Q: How can a small helical binder cover a largely hydrophobic surface while accommodating the charged side chains scattered around it? The target is an EamA domain-containing protein from Eurotiales, and the minibinder has 69 residues.

Target: MPDSTLLKVAGYGSIIVSLLHAASGRKFQRLREFQTLPDVAYTFSMSAWYQGSGYLILAGLLNFQWAQDPSLLEQPLGRAMASVLSVIAWSASGWYLFRGLTVDGVIIAAAGLFQAWAALK

Starting binder: DDLEKFPKGLFLFLSRLMDEQFKIIEGKDPLDPEVQKEVAEAAARIVNDPKFKEFFEAFRRLMEEALNN

A: Each mutant is compared with the template, the best design so far. Every structure and binding outcome here is a prediction from a modelled interface, not a measurement.

Q: Should I prioritize Phe59→Met?

A: No particular reason; predicted binding is about unchanged. In the binder's third helix, Phe59 rests against target Phe114, whereas methionine meets target Val9. One hydrophobic contact seems to substitute for another, and the template keeps phenylalanine.

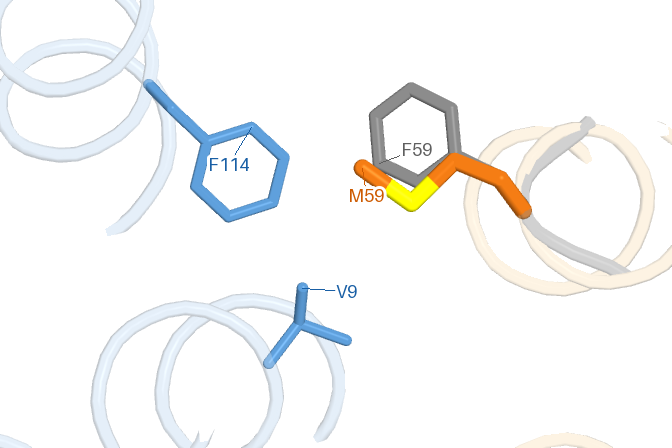
Phe59→Met, with the old side chain in gray, the new in orange, and target Val9 and Phe114 in blue. Each close-up shows one of several predicted models, with close polar atoms joined by dashes; a bond that most other predictions lack is treated as absent in the text.

Q: Is Phe22→Leu likely to hurt the interaction?

A: Yes, it is predicted to hurt. The first-helix ring lies against target Lys27, and with leucine the binder has no reliable placement. A broad ring may cover lysine's hydrocarbon stem better.

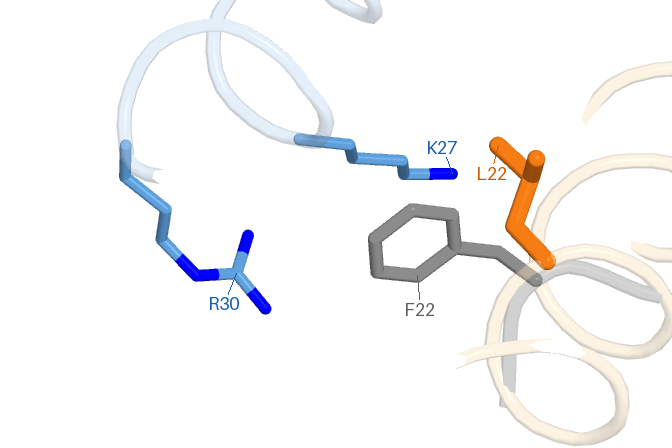
Phe22→Leu, overlaid on the template's pose, near target Lys27 and Arg30.

Q: Does Pro7→Phe + Leu17→Trp bind better or worse than the template?

A: Far worse, by prediction. In the first helix, Pro7 sits against target Tyr12 and Ile16, while Leu17 grazes target Val103. The mutant cannot be positioned with confidence. Added bulk may obstruct the fit, but neither replacement can be singled out.

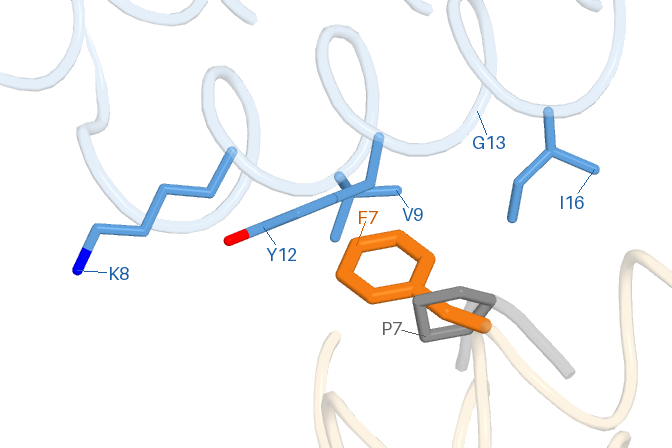
Pro7→Phe with target Lys8, Val9, Tyr12, Gly13 and Ile16.

Q: Is complex formation favoured or disfavoured by Leu3→Met + Pro7→Ser?

A: Favoured in the model, and this mutant becomes the template. Leu3 contacts target Lys8; methionine also reaches target Val9 and Tyr12. Ser7 only brushes proline's former partners. Binder Leu62 gains target Thr5, while binder Phe6 loses target Tyr12. Methionine's flexible reach may suit this patch, though either replacement could be responsible.

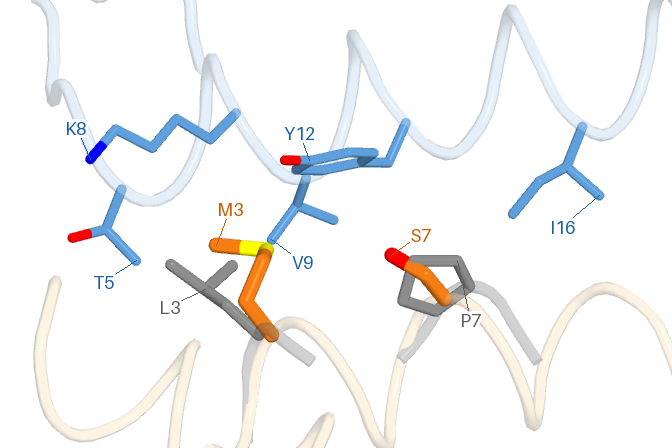
Leu3→Met + Pro7→Ser with target Thr5, Lys8, Val9, Tyr12 and Ile16.

Q: Does Ser15→Val + Ala66→Asp deserve priority?

A: No; predicted binding falls. Binder position 15 skims target Leu20 either way. In the third helix, Asp66 keeps alanine's contact with target Leu6 and forms a salt bridge with target Lys121, but sits against target Asp3. Repulsion may outweigh that bridge. Binder Leu62 and Leu67 also lose target Thr5 and Trp117, respectively.

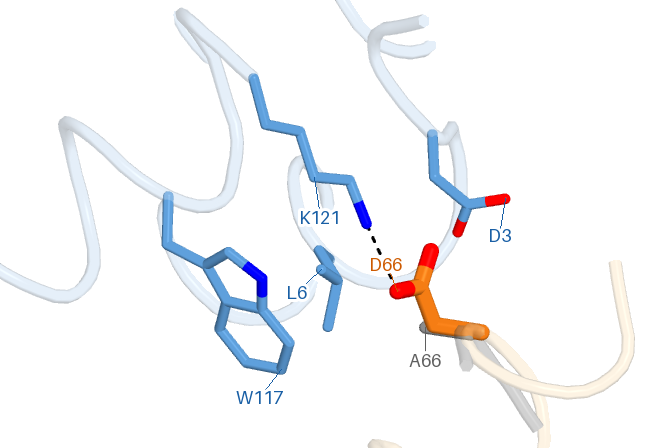
Ala66→Asp with target Asp3, Leu6, Trp117 and Lys121.

Q: Would Leu10→Glu harm the interaction?

A: Yes, severely, according to the prediction. Leu10, in the first helix, nestles against target Ile16, and no dependable arrangement emerges with glutamate. Burying a charge against hydrocarbon is the likely cost.

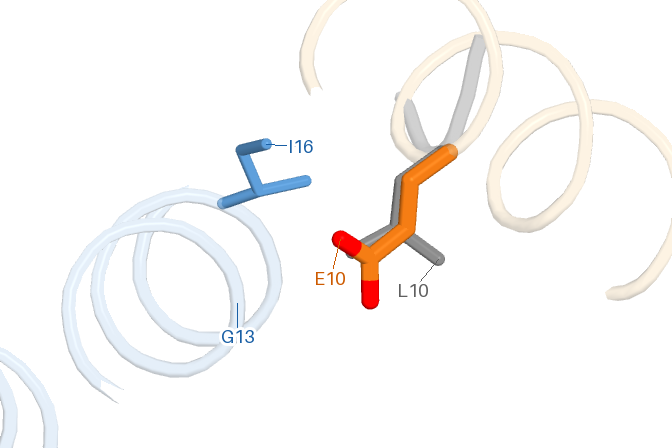
Leu10→Glu, overlaid on the template's pose, near target Gly13 and Ile16.

Q: I'm considering ordering Phe6→Val + Phe22→Tyr. Does it bind better or worse?

A: Worse; computed binding drops. The shorter Val6 loses phenylalanine's contact with target Val9. Tyr22 keeps target Lys27 and hydrogen-bonds to target Asp104, but leaves target Ser24. Binder Leu62 also loses target Thr5 and Val9. The new hydrogen bond apparently cannot repay the lost packing.

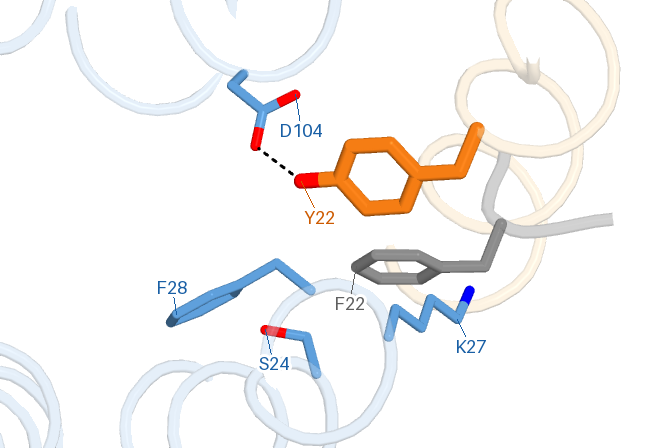
Phe22→Tyr with target Ser24, Lys27, Phe28 and Asp104.

Q: Does Gln21→Lys favour or disfavour the complex?

A: It strongly favours it in the prediction, and joins the template. This first-helix position exchanges a hydrogen bond to target Asp104 for a salt bridge. Binder Met18 gains target Ala23 and Lys27, and binder Phe22 gains target Phe28, suggesting that the charge pair helps seat the neighbouring hydrophobic residues.

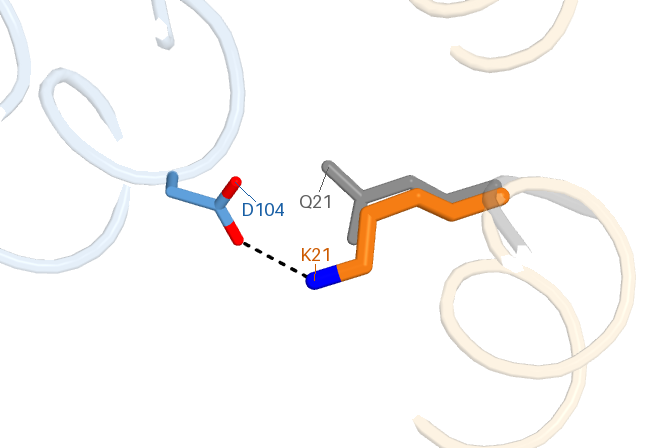
Gln21→Lys with target Asp104.

Q: Should Leu14→Trp + Phe22→Trp be a priority?

A: No; expected binding falls. Trp14 keeps leucine's contact with target Leu20 and adds target Val17 and Ile107. Trp22 trades target Ser24 for target Leu31. Between them on the first helix, binder Met18 loses target Ala23, Ser24 and Lys27. The larger rings may prop the helix away from the surface.

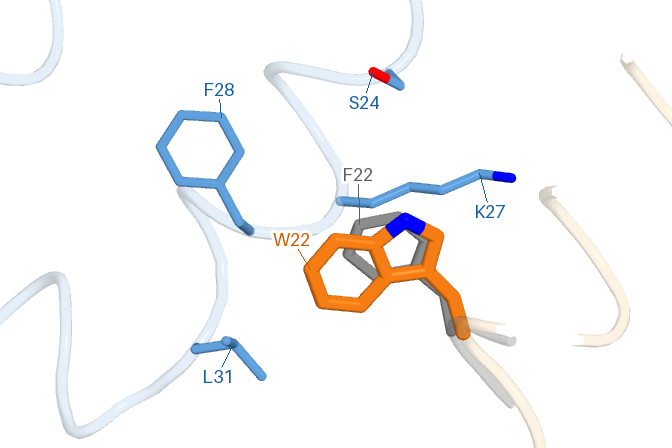
Phe22→Trp with target Ser24, Lys27, Phe28 and Leu31.

Q: Is Leu10→His likely to weaken binding?

A: Yes, a large loss is predicted. Histidine touches target Gly13 and Ile16 just as leucine does, though binder Met18 loses target Ala23 and Lys27. Together with the glutamate mutant, this suggests that the spot needs a nonpolar occupant.

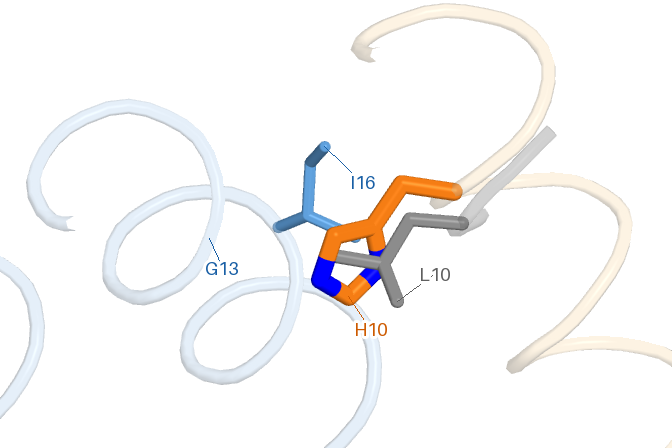
Leu10→His with target Gly13 and Ile16.

Q: Would Leu14→Ile + Gln36→Phe bind better or worse than the template?

A: Far worse, as modelled. Leu14 lies against target Leu20, and second-helix Gln36 against the target loop at Gly100 and Leu101. The mutant's placement is uncertain, so contacts cannot tell whether isoleucine's branching or phenylalanine's bulk matters more.

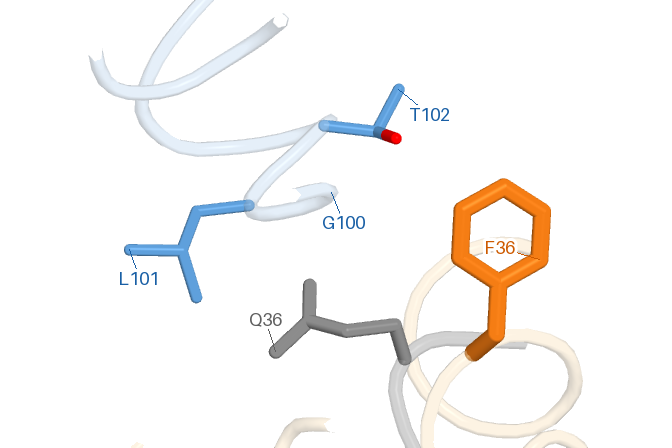
Gln36→Phe, overlaid on the template's pose, near target Gly100, Leu101 and Thr102.

Q: Is association favoured or disfavoured by Val39→Ile + Asn69→Tyr?

A: Strongly disfavoured in the model. Second-helix position 39 contacts target Val103 either way, and the binder's terminal residue loses only a glancing touch on target Asp3. Binder Met18 loses target Ala23, and binder Phe22 loses target Ser24. These modest changes do not readily explain so large a drop.

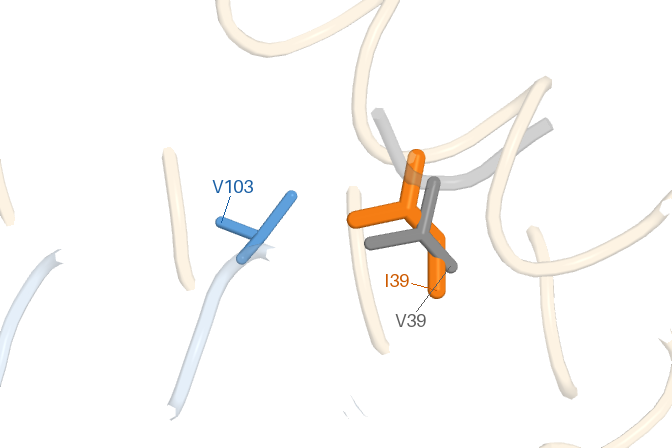
Val39→Ile with target Val103.

Q: Should I prioritize making Phe22→Leu + Ala66→Lys?

A: No; predicted binding falls sharply. Lys66 keeps target Leu6, reaches target Trp117 and forms a salt bridge with target Asp3. However, Leu22 retains only target Lys27, giving up target Ser24 and Phe28, and binder Met18 loses target Ala23 and Lys27. The added charge pair seems unable to compensate.

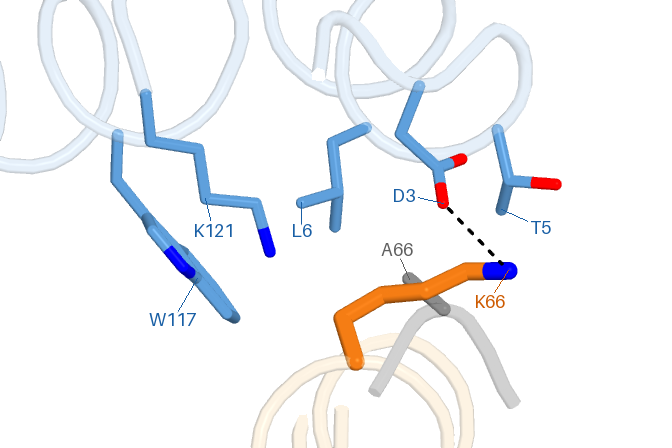
Ala66→Lys with target Asp3, Thr5, Leu6, Trp117 and Lys121.

Q: Might Phe22→Asn + Ala66→Tyr hurt the interaction?

A: Yes, the computed loss is large. Tyr66 adds contacts with target Asp3 and Trp117 and a hydrogen bond to target Lys121. Small, polar Asn22 keeps only target Lys27, binder Met18 sheds the same contacts again, and binder Asp19 loses its salt bridge to target Lys27. Those first-helix losses plausibly outweigh gains elsewhere.

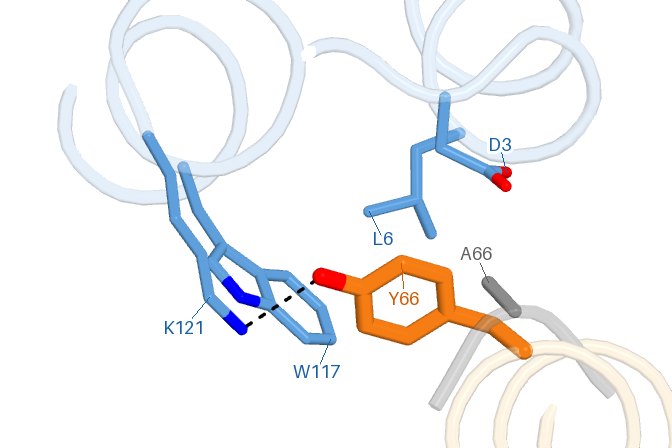
Ala66→Tyr with target Asp3, Leu6, Trp117 and Lys121.

Q: If I order Phe22→Leu + Glu26→Arg, should I expect better or worse binding?

A: Expect far worse. Binder loop position 26 has no lasting target contact with either charge. Leu22 again gives up target Ser24 and Phe28, and binder Met18 loses target Ala23 and Lys27. That probably contributes, although an indirect effect of the charge reversal remains possible.

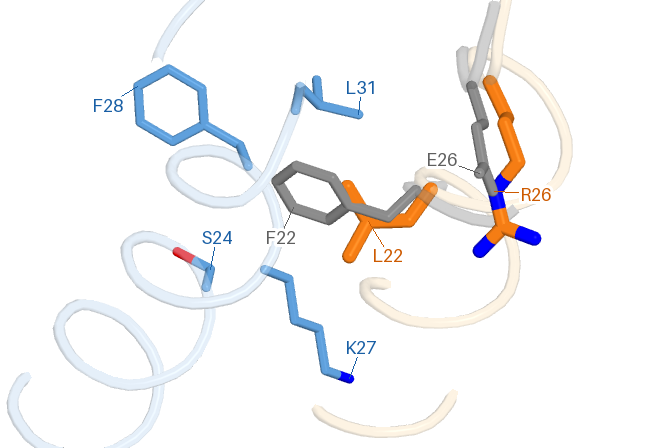
Phe22→Leu + Glu26→Arg with target Ser24, Lys27, Phe28 and Leu31.

Q: Is complex formation favoured or disfavoured by Gln36→Thr?

A: Heavily disfavoured, by prediction. Glutamine spans target Gly100 and Leu101, whereas threonine reaches only the glycine. Its shorter, branched side chain may suit both the target loop and its own helix less well, though the lost contact alone hardly explains the size of the drop.

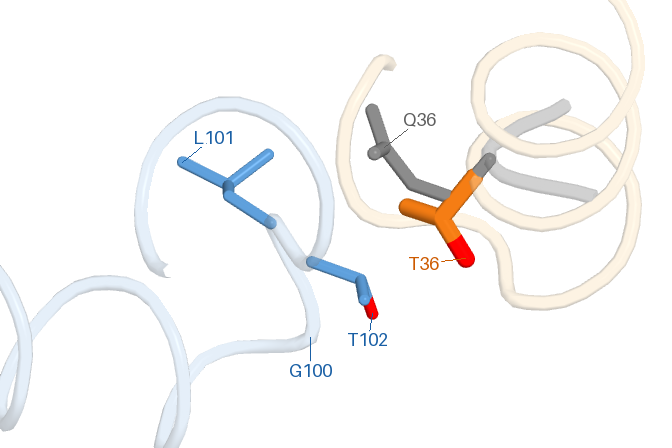
Gln36→Thr with target Gly100, Leu101 and Thr102.

Q: Is Leu10→Phe + Phe22→Leu worth prioritizing?

A: No; modelled binding falls. Phe10 keeps target Gly13 and Ile16 and adds target Val17, while Leu22 and binder Met18 show the same losses as before. The drop is smaller than with glutamate or histidine at position 10, consistent with a nonpolar preference there, but phenylalanine's own effect is not isolated.

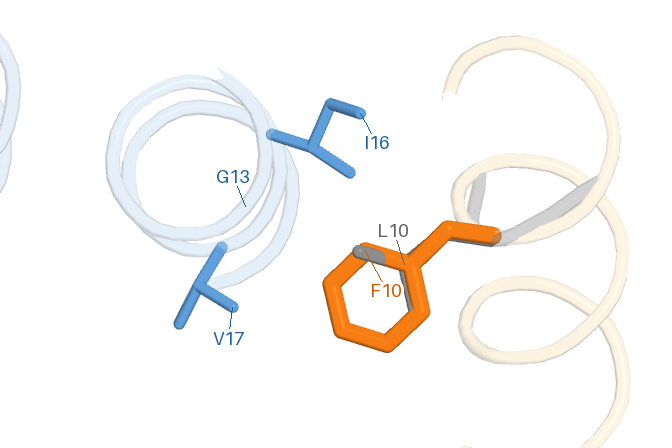
Leu10→Phe with target Gly13, Ile16 and Val17.

Q: Which design is best overall?

A: The template carrying Leu3→Met + Pro7→Ser + Gln21→Lys. It is predicted to bind far better than the starting design, with a confidently modelled interface.

Its sequence: DDMEKFSKGLFLFLSRLMDEKFKIIEGKDPLDPEVQKEVAEAAARIVNDPKFKEFFEAFRRLMEEALNN

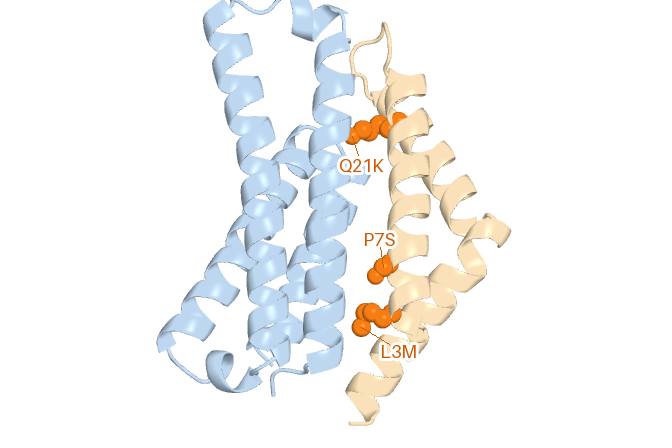
The whole complex, with the target in pale blue, the binder in pale orange, and binder Met3, Ser7 and Lys21 as orange spheres.

Q: What does this target want from a binder?

A: The predictions favour a first helix with a hydrophobic face and well-placed charges. Binder Met3 and Phe6 cover the patch around target Val9, nonpolar Leu10 meets target Gly13 and Ile16, and binder Phe11, Leu14 and Met18 surround target Leu20. Binder Lys21 pairs with target Asp104, the clearest single gain, and binder Asp19 with target Lys27. Phenylalanine at binder position 22 spans target Ser24, Lys27 and Phe28; every mutant replacing it fares worse, though most carry a second replacement.

Beyond that helix, they favour keeping the long Gln36 against the target loop and hydrophobic binder residues, including Phe59 and Met63, against target Phe114. They disfavour polar or charged residues at binder position 10, threonine at 36, and added bulk or new contacts that come at the expense of packing around binder Met18 and Phe22.